# Side-chain changes in an antibody Fv modelled against a BrnT family toxin

Target, a BrnT family toxin: MKSFKIQYDKSKNAANKLKHKGISLAEAEPVFHDECALTLEDNDHDEQRWITLGLDAKGRVLAVAYSYREANVVRIISARLATPSERRAYFQEA

Starting Fv, with each chain numbered sequentially: VH: QVQLVQSGAEVKKPGASVKVSCKASGYTFTDYTMNWVRQAPGQGLEWMGEIRADDGKTYYDEKFQGRVTMTRDTSISTAYMELSRLRSDDTAVYYCARSTLTSTGIFEYWGQGTTVTVSS VL: DIQMTQSPSFLSASVGDRVTITCRASQSLFYNLAWYQQKPEKAPKRLIYKASSLQSGVPSRFSGSGSGTEFTLTISSLQPEDFATYYCQQGLMRPYTFGQGTKLEIK

A model of the two together, with the target as the first chain:
């Protein structure tokens, strides 16, 4: 099995644009193909979640929150621009 | 130069506790997470848990929950792992290993290891 | 928990050979995989991180590839000092888990 599947709710896509400076969940998909991405397990929720810092197609560093639906299927929860400190971490680790 | 120096070998009886230290140098201790990994004789590597050096927050593998305590002393850049109610199958080499706060779970630097032998 | 399965568990090869060790994860890691080399009575040494990034100071004959659930470590021209046990390890989900190891012996 050489690939994974990325999902998001289309209604949540519109909500993310309103909440996060016009960034859609669809725009977050390229982050999962960034070999330099940084991934953190987020244990502060009832549901297990992850945050990945990575580049989108426009060269922006995004912070993408997601959960696993199945072993090879992730659902994007939210996407936002990385904070300045997150950008610094991404470029120092890259 | 990053260095992780662990305390010396220990021989313990079943039911006892052991506390292993890991003194860090060559980097800002509070910027990283310290992990503990063990290896039984002839066996593979087993992650036990982690402690964030900045705030002391820990996460333990369920297998060790209730028996392991990880602490650190930032004034001397030292992490500790204590394992209680020792059993013979706790005989292993115990390693400390550093990971970053932002990319946890992958370990660039390792201590030299501490052999703990549990026998009656 | 994420299970990590390596193959082969044991490998015998000659100096100069190209060797490949594979690692399979029970769920997608994306690129969150590392490879370690361990020599007898020594701590593991990280060779590869983020699936394919070569650790500084590691010879270029070592390479990693793959993403998701299937990963490989390749040694392009085996040297006598490469006799060791090799482990893959996922860094995605606590508890962080290792493959069972591949013991590489030089003929």
């Amino acid at each position: 099995m050489k690939s994974f599947k990325i999902q998001y709710d289309k209604s949540k896509n519109a909500a993310n644009k309103l909440k996060h400076k016009g960034i859609s969940l669809a725009e977050a998909e390229p982050v999962f193909h960034d070999e330099c991405a940084l991934t953190l397990e987020d244990n502060d929720h009832d549901e297990q979640r992850w945050i990945t810092l990575g580049l989108d197609a426009k060269g922006r560093v995004l912070a993408v929150a997601y959960s696993y639906r199945e072993a090879n299927v992730v659902r994007i929860i939210s996407a936002r621009l990385a904070t300045p400190s997150e950008r610094r971490a991404y470029f120092q680790e890259a | 130069q990053v260095q992780l120096v662990q305390s010396g070998a220990e021989v313990k009886k079943p039911g006892a506790s052991v506390k292993v230290s890991c003194k860090a140098s060559g980097y800002t201790f509070t910027d990283y997470t310290m992990n503990w990994v063990r290896q039984a004789p002839g066996q593979g590597l087993e992650w036990m848990g982690e402690i964030r050096a900045d705030d002391g927050k820990t996460y333990y593998d369920e297998k060790f929950q209730g028996r392991v305590t990880m602490t650190r002393d930032t004034s001397i850049s030292t992490a500790y792992m204590e394992l209680s109610r020792l059993r013979s199958d706790d005989t292993a080499v115990y390693y400390c290993a550093r990971s970053t706060l932002t990319s946890t779970g992958i370990f660039e630097y390792w201590g030299q290891g501490t052999t703990v032998t549990v026998s009656s | 928990d994420i299970q990590m399965t390596q193959s082969p568990s044991f490998l015998s090869a000659s100096v100069g050979d190209r060797v490949t060790i594979t690692c399979r994860a029970s769920q997608s890691l994306f690129y969150n995989l590392a490879w370690y080399q361990q020599k007898p009575e020594k701590a593991p040494k990280r060779l590869i991180y983020k699936a394919s990034s070569l650790q500084s100071g590691v010879p270029s004959r070592f390479s990693g590839s793959g993403s998701g659930t299937e990963f490989t470590l390749t040694i392009s021209s085996l040297q006598p000092e490469d006799f060791a046990t090799y482990y893959c390890q996922q860094g995605l989900m606590r508890p962080y888990t290792f493959g069972q190891g591949t013991k590489l012996e030089i003929k």

All structures and binding outcomes described here were computed, not measured.

## 1. Heavy-chain S103->D

Predicted engagement of the target waned with heavy-chain S103->D. In the starting Fv, this CDR-H3 serine only grazed target L38, T39 and E93. The aspartate variant could not be placed reliably, so its contacts were unknown. A negative charge near target E93 may have been unfavorable. The starting Fv remained the reference, the best design so far and the basis for the next change.

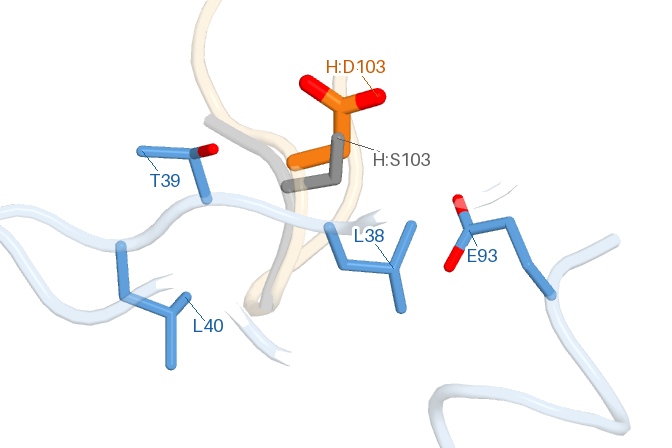
Heavy-chain S103->D, with the old side chain in gray, the new one in orange, and target L38, T39, L40 and E93 in blue. These views use one predicted model apiece and draw its polar contacts as dashes; some don't hold up in repeat predictions, and the text doesn't count them.

## 2. Light-chain M93->S

With light-chain M93->S, the Fv was predicted to bind the target far more readily. The CDR-L3 methionine had rested against target W50. Serine kept that contact and added a hydrogen bond to target Q48, suggesting that a small polar side chain suited this partly polar site better than a long hydrophobic one. This design became the reference.

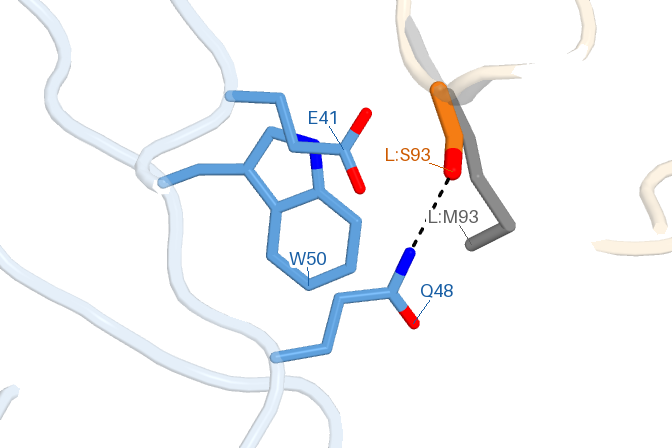
Light-chain M93->S beside target E41, Q48 and W50.

## 3. Heavy-chain L101->T

In comparison to the reference, the Fv carrying heavy-chain L101->T showed essentially no change in predicted affinity. Both leucine and threonine made only marginal contact with target L40, so this CDR-H3 side chain probably contributed little to the interface. The change was not carried forward.

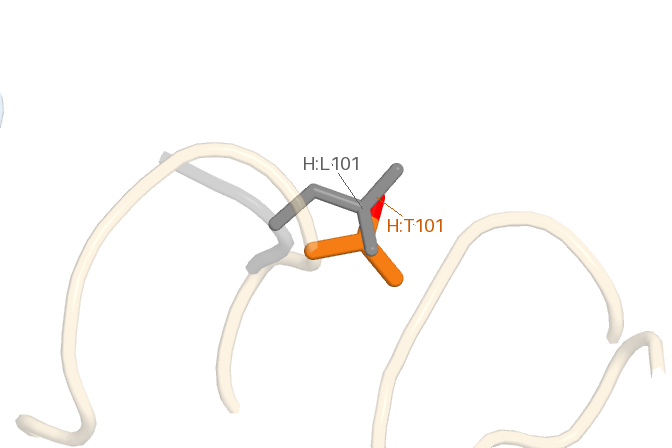
Heavy-chain L101->T, with no target residue near enough to be drawn.

## 4. Light-chain F30->Y

On this prediction, light-chain F30->Y would make binding much weaker. The CDR-L1 phenylalanine had nestled among target F4, F32, Y66 and V74, a largely aromatic, hydrophobic cluster. No dependable binding arrangement emerged for the variant. Tyrosine differs only by a hydroxyl, which may have crowded the cluster or been buried without a hydrogen-bond partner. Phenylalanine was retained.

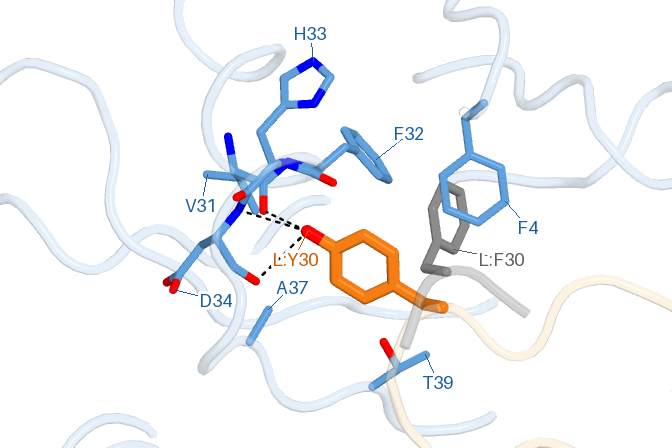
Light-chain F30->Y among target residues including F4, V31, F32 and H33.

## 5. Light-chain S28->D

The result for light-chain S28->D was far poorer predicted binding. In the reference, this CDR-L1 serine used its backbone to hydrogen-bond with target Y68 and the backbone of target A71, and it lay against target N72. The variant docked differently, with the aspartate just brushing target K2. Because the original hydrogen bonds did not need the serine hydroxyl, the added charge was a likelier cause than the missing hydroxyl. The change was discarded.

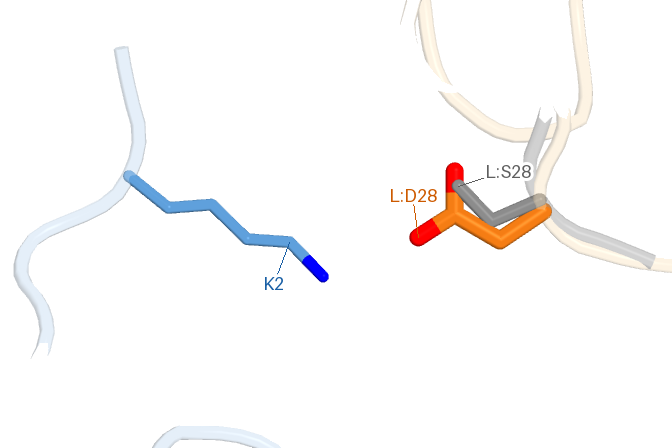
Light-chain S28->D near target K2, with the previous Fv superimposed on the new pose.

## 6. Light-chain R94->Q

In the light-chain R94->Q variant, predicted recognition of the target was much poorer. The CDR-L3 arginine had formed a salt bridge and a backbone hydrogen bond with target E41, along with a hydrogen bond to target N43. Glutamine is shorter and uncharged, and may have been unable to sustain this polar network. The modelled complex was too uncertain to show which interaction mattered most. Arginine was kept.

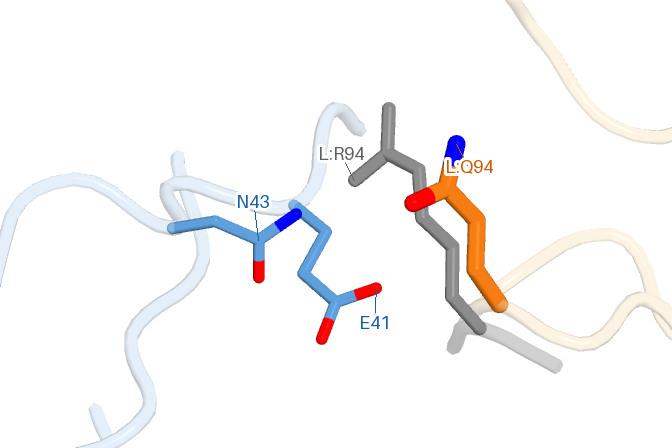
Light-chain R94->Q beside target E41 and N43.

## 7. Heavy-chain T102->W

Predicted engagement of the target intensified greatly with heavy-chain T102->W. The CDR-H3 threonine had touched target A89 and hydrogen-bonded to target E93. Tryptophan instead lay against target L38, T39, L40, I51 and L53, a mostly hydrophobic strand surface. Elsewhere, light-chain framework residue S67 gained contact with target M1, and light-chain R94 lost its salt bridge to target E41.

Covering the aliphatic side chains with a broad indole ring apparently outweighed the lost polar interactions. This design, which also carried light-chain M93->S, became the reference.

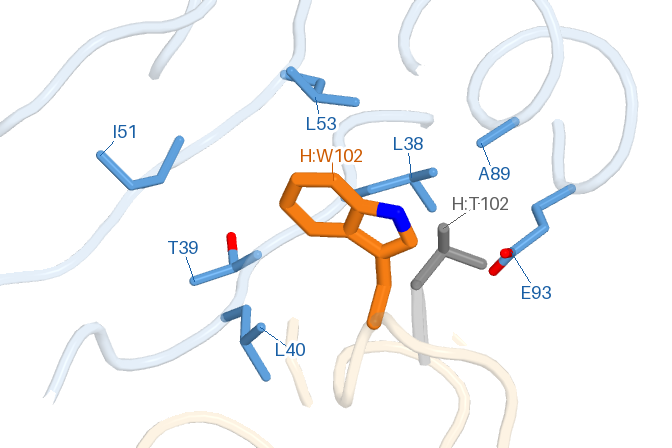
Heavy-chain T102->W with target L38, T39, L40, I51, L53, A89 and E93.

## 8. Light-chain Y31->N

With light-chain Y31->N, the Fv was predicted to bind about as before. The CDR-L1 tyrosine had leaned on target M1, H33, D34 and E35, whereas asparagine hydrogen-bonded to the backbone of target E35 and A37. Light-chain S28 gained contact with target F4, and light-chain R94 recovered its salt bridge, while heavy-chain S103 lost its side-chain hydrogen bond to the target T39 backbone. These gains and losses appeared to cancel, and the reference was unchanged.

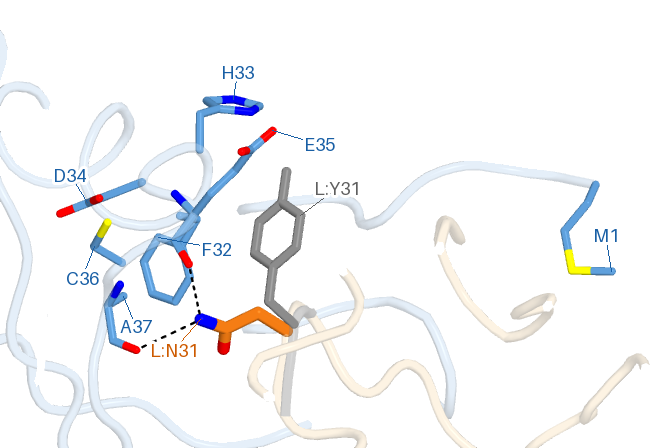
Light-chain Y31->N alongside target M1 and the stretch from F32 to A37.

## 9. Heavy-chain T104->V

Compared with the reference, the Fv carrying heavy-chain T104->V showed a loss of predicted affinity. The CDR-H3 threonine had hydrogen-bonded to the backbone of target T39. Valine, similar in shape but with a methyl in place of the hydroxyl, contacted target L38 instead. Hydrogen bonds from heavy-chain T100 to target E93 and from the heavy-chain S103 side chain to target T39 also disappeared, although the light-chain R94 salt bridge returned. The hydroxyl thus seemed to help position the surrounding loop, and threonine was retained.

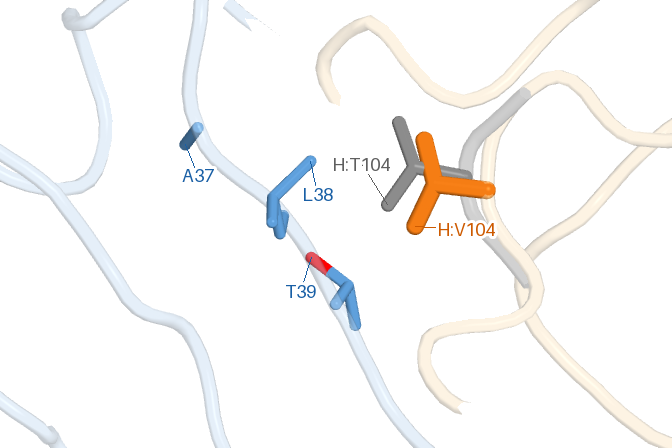
Heavy-chain T104->V next to target A37, L38 and T39.

## 10. Heavy-chain T104->M

The prediction for heavy-chain T104->M was weaker binding. Methionine only skimmed target T39, whose backbone the threonine had hydrogen-bonded. Heavy-chain S103 lost its own hydrogen bonds to that residue, and heavy-chain W102 exchanged contact with target T39 for target A89. The longer, nonpolar side chain probably eased CDR-H3 away from the strand, and recovery of the light-chain R94 salt bridge did not compensate. The change was not adopted.

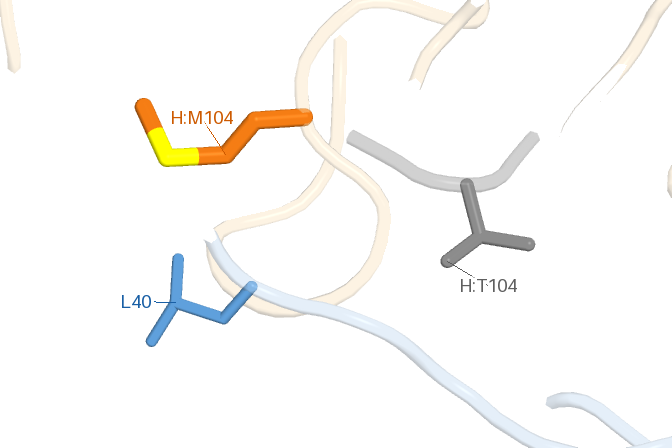
Heavy-chain T104->M near target L40, with the previous Fv superimposed on the new pose.

## 11. Heavy-chain T104->Y

The net effect of heavy-chain T104->Y was far poorer predicted binding. Tyrosine rested on target L40 and did not reproduce the hydrogen bond to the target T39 backbone. Light-chain R94 regained its salt bridge, and light-chain S67 lost contact with target M1. A hydroxyl at the far end of a bulky ring presumably could not stand in for that of threonine, though the contacts did not explain why the loss was so large. The reference stood.

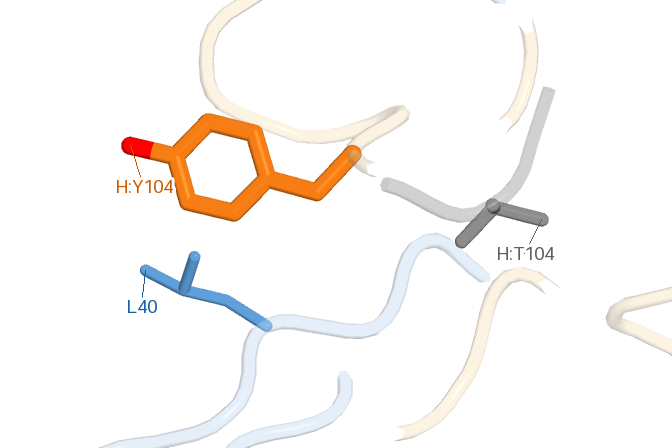
Heavy-chain T104->Y near target L40, with the previous Fv overlaid on the new pose.

## 12. Light-chain Q27->L

In the light-chain Q27->L variant, predicted recognition of the target was essentially intact. Leucine lay against target Y68 and A71 just as the CDR-L1 glutamine had, suggesting that this contact did not depend on the amide. Contact with target M1 passed from light-chain S67 to light-chain E70. With no clear advantage, the change was not carried forward.

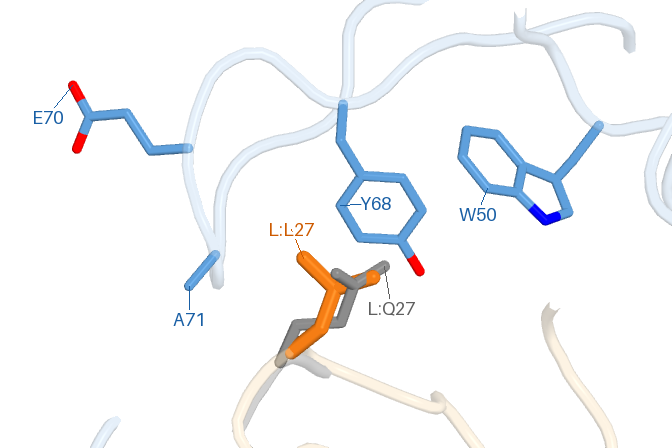
Light-chain Q27->L with target W50, Y68, E70 and A71.

## 13. Light-chain F30->W

Modelled engagement of the target waned with light-chain F30->W. Tryptophan kept the contacts that phenylalanine had made with target F4, F32 and Y66, but reached target T52 in place of V74. Light-chain S28 also gained contact with target F4. The larger ring system probably fitted the cluster less well. Together with the tyrosine result, this suggested a preference for a compact ring with no polar group, and phenylalanine stayed.

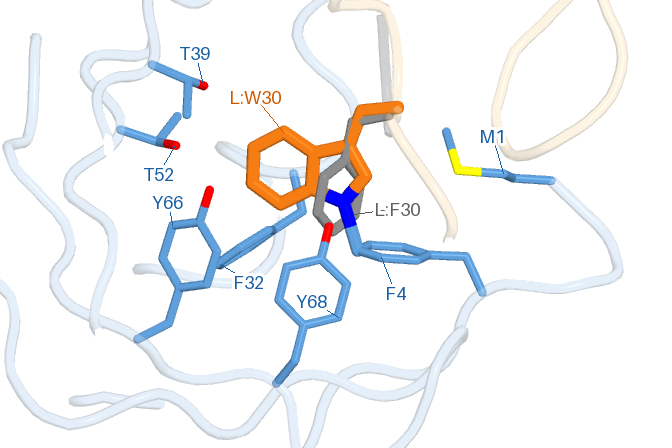
Light-chain F30->W among target residues including F4, F32, T52 and Y66.

## 14. Light-chain S28->F

Carrying light-chain S28->F, the Fv was expected to bind much as before. Phenylalanine preserved the backbone hydrogen bonds to target Y68 and A71 and added contacts with target S3, F4 and N72, while light-chain S67 lost target M1. The position therefore accepted bulk without clear benefit, supporting the inference that charge rather than size had disfavored aspartate. Serine was retained.

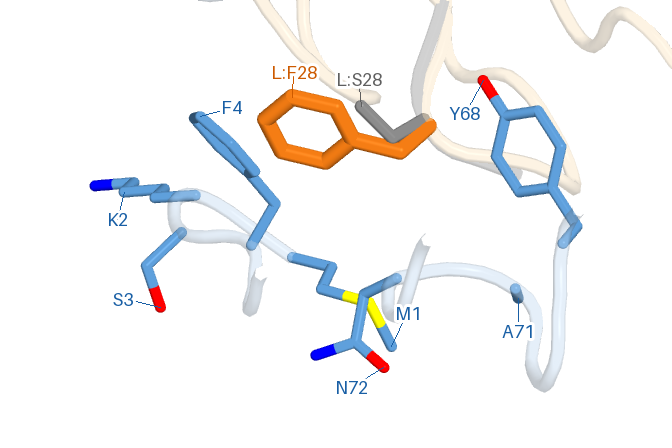
Light-chain S28->F with target residues including S3, F4, Y68, A71 and N72.

## 15. Heavy-chain S103->D

Against the reference, which now contained heavy-chain W102 and light-chain S93, heavy-chain S103->D gave a loss of predicted affinity. Here the serine had hydrogen-bonded to the target T39 backbone through both its own backbone and its side chain. Aspartate scarcely reached that residue, and light-chain S67 lost contact with target M1.

A carboxylate cannot donate a hydrogen bond as a hydroxyl can. However, aspartate had also been unfavorable in design 1, before these bonds existed, so the charge itself may have carried a cost. The change was discarded.

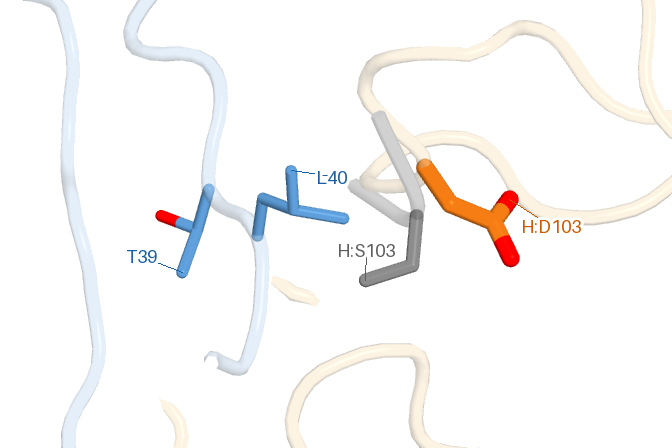
Heavy-chain S103->D beside target T39 and L40.

## 16. Light-chain K50->P

On this prediction, light-chain K50->P would make binding weaker. The CDR-L2 lysine had hydrogen-bonded to the backbone of target E93, whereas proline made only glancing contact with target E35 and C36. Heavy-chain W102 gave up target T39 and gained target E86 and A89, heavy-chain S103 lost its hydrogen bonds to target T39, and the light-chain R94 salt bridge returned. Proline has neither the reach nor the donor group of lysine, and its effect appeared to spread to CDR-H3. Lysine was kept.

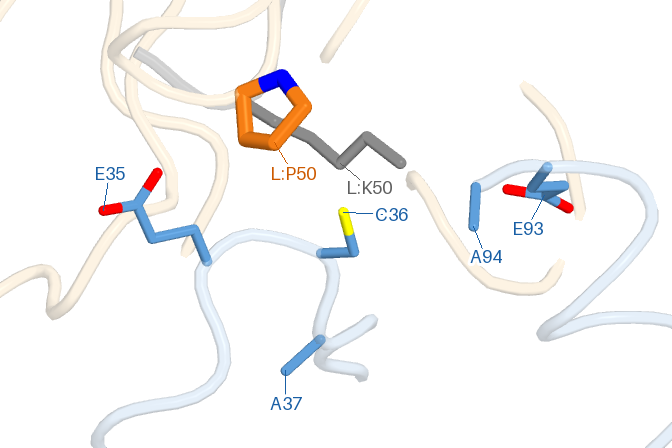
Light-chain K50->P with target E35, C36, A37, E93 and A94.

## Best design and predicted preferences of the target

Design 7, combining light-chain M93->S / heavy-chain T102->W, was the best overall. Its interface was modelled with confidence, and its predicted binding was far better than that of the starting Fv.

Final Fv: VH: QVQLVQSGAEVKKPGASVKVSCKASGYTFTDYTMNWVRQAPGQGLEWMGEIRADDGKTYYDEKFQGRVTMTRDTSISTAYMELSRLRSDDTAVYYCARSTLWSTGIFEYWGQGTTVTVSS VL: DIQMTQSPSFLSASVGDRVTITCRASQSLFYNLAWYQQKPEKAPKRLIYKASSLQSGVPSRFSGSGSGTEFTLTISSLQPEDFATYYCQQGLSRPYTFGQGTKLEIK

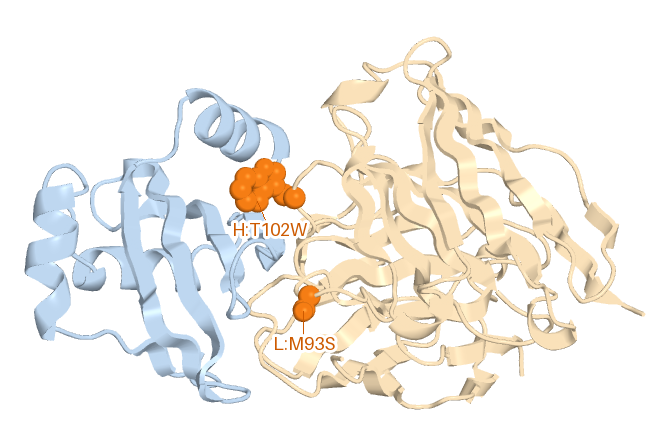
The final complex, with the target in pale blue, the Fv in pale orange, and the side chains from light-chain M93->S / heavy-chain T102->W as orange spheres.

The predictions favored aromatic anchors matched to separate hydrophobic patches: tryptophan at heavy-chain 102 against target L38, L40, I51 and L53, and phenylalanine at light-chain 30 among target F4, F32, Y66 and V74. They also favored small hydroxyl-bearing residues, with heavy-chain S103 and T104 hydrogen-bonding to the target T39 backbone and light-chain S93 to target E41 and Q48.

Long, basic side chains were preferred at light-chain 94, near target E41 and N43, and at light-chain 50, near the target E93 backbone, although only one alternative was tried at each. The light-chain R94 salt bridge itself seemed dispensable, since the best design lacked it. Heavy-chain 101 and light-chain 27, 28 and 31 each tolerated a change without gain.

The predictions argued against aspartate at heavy-chain 103 or light-chain 28, larger or more polar rings at light-chain 30, nonpolar or bulky residues at heavy-chain 104, glutamine at light-chain 94 and proline at light-chain 50.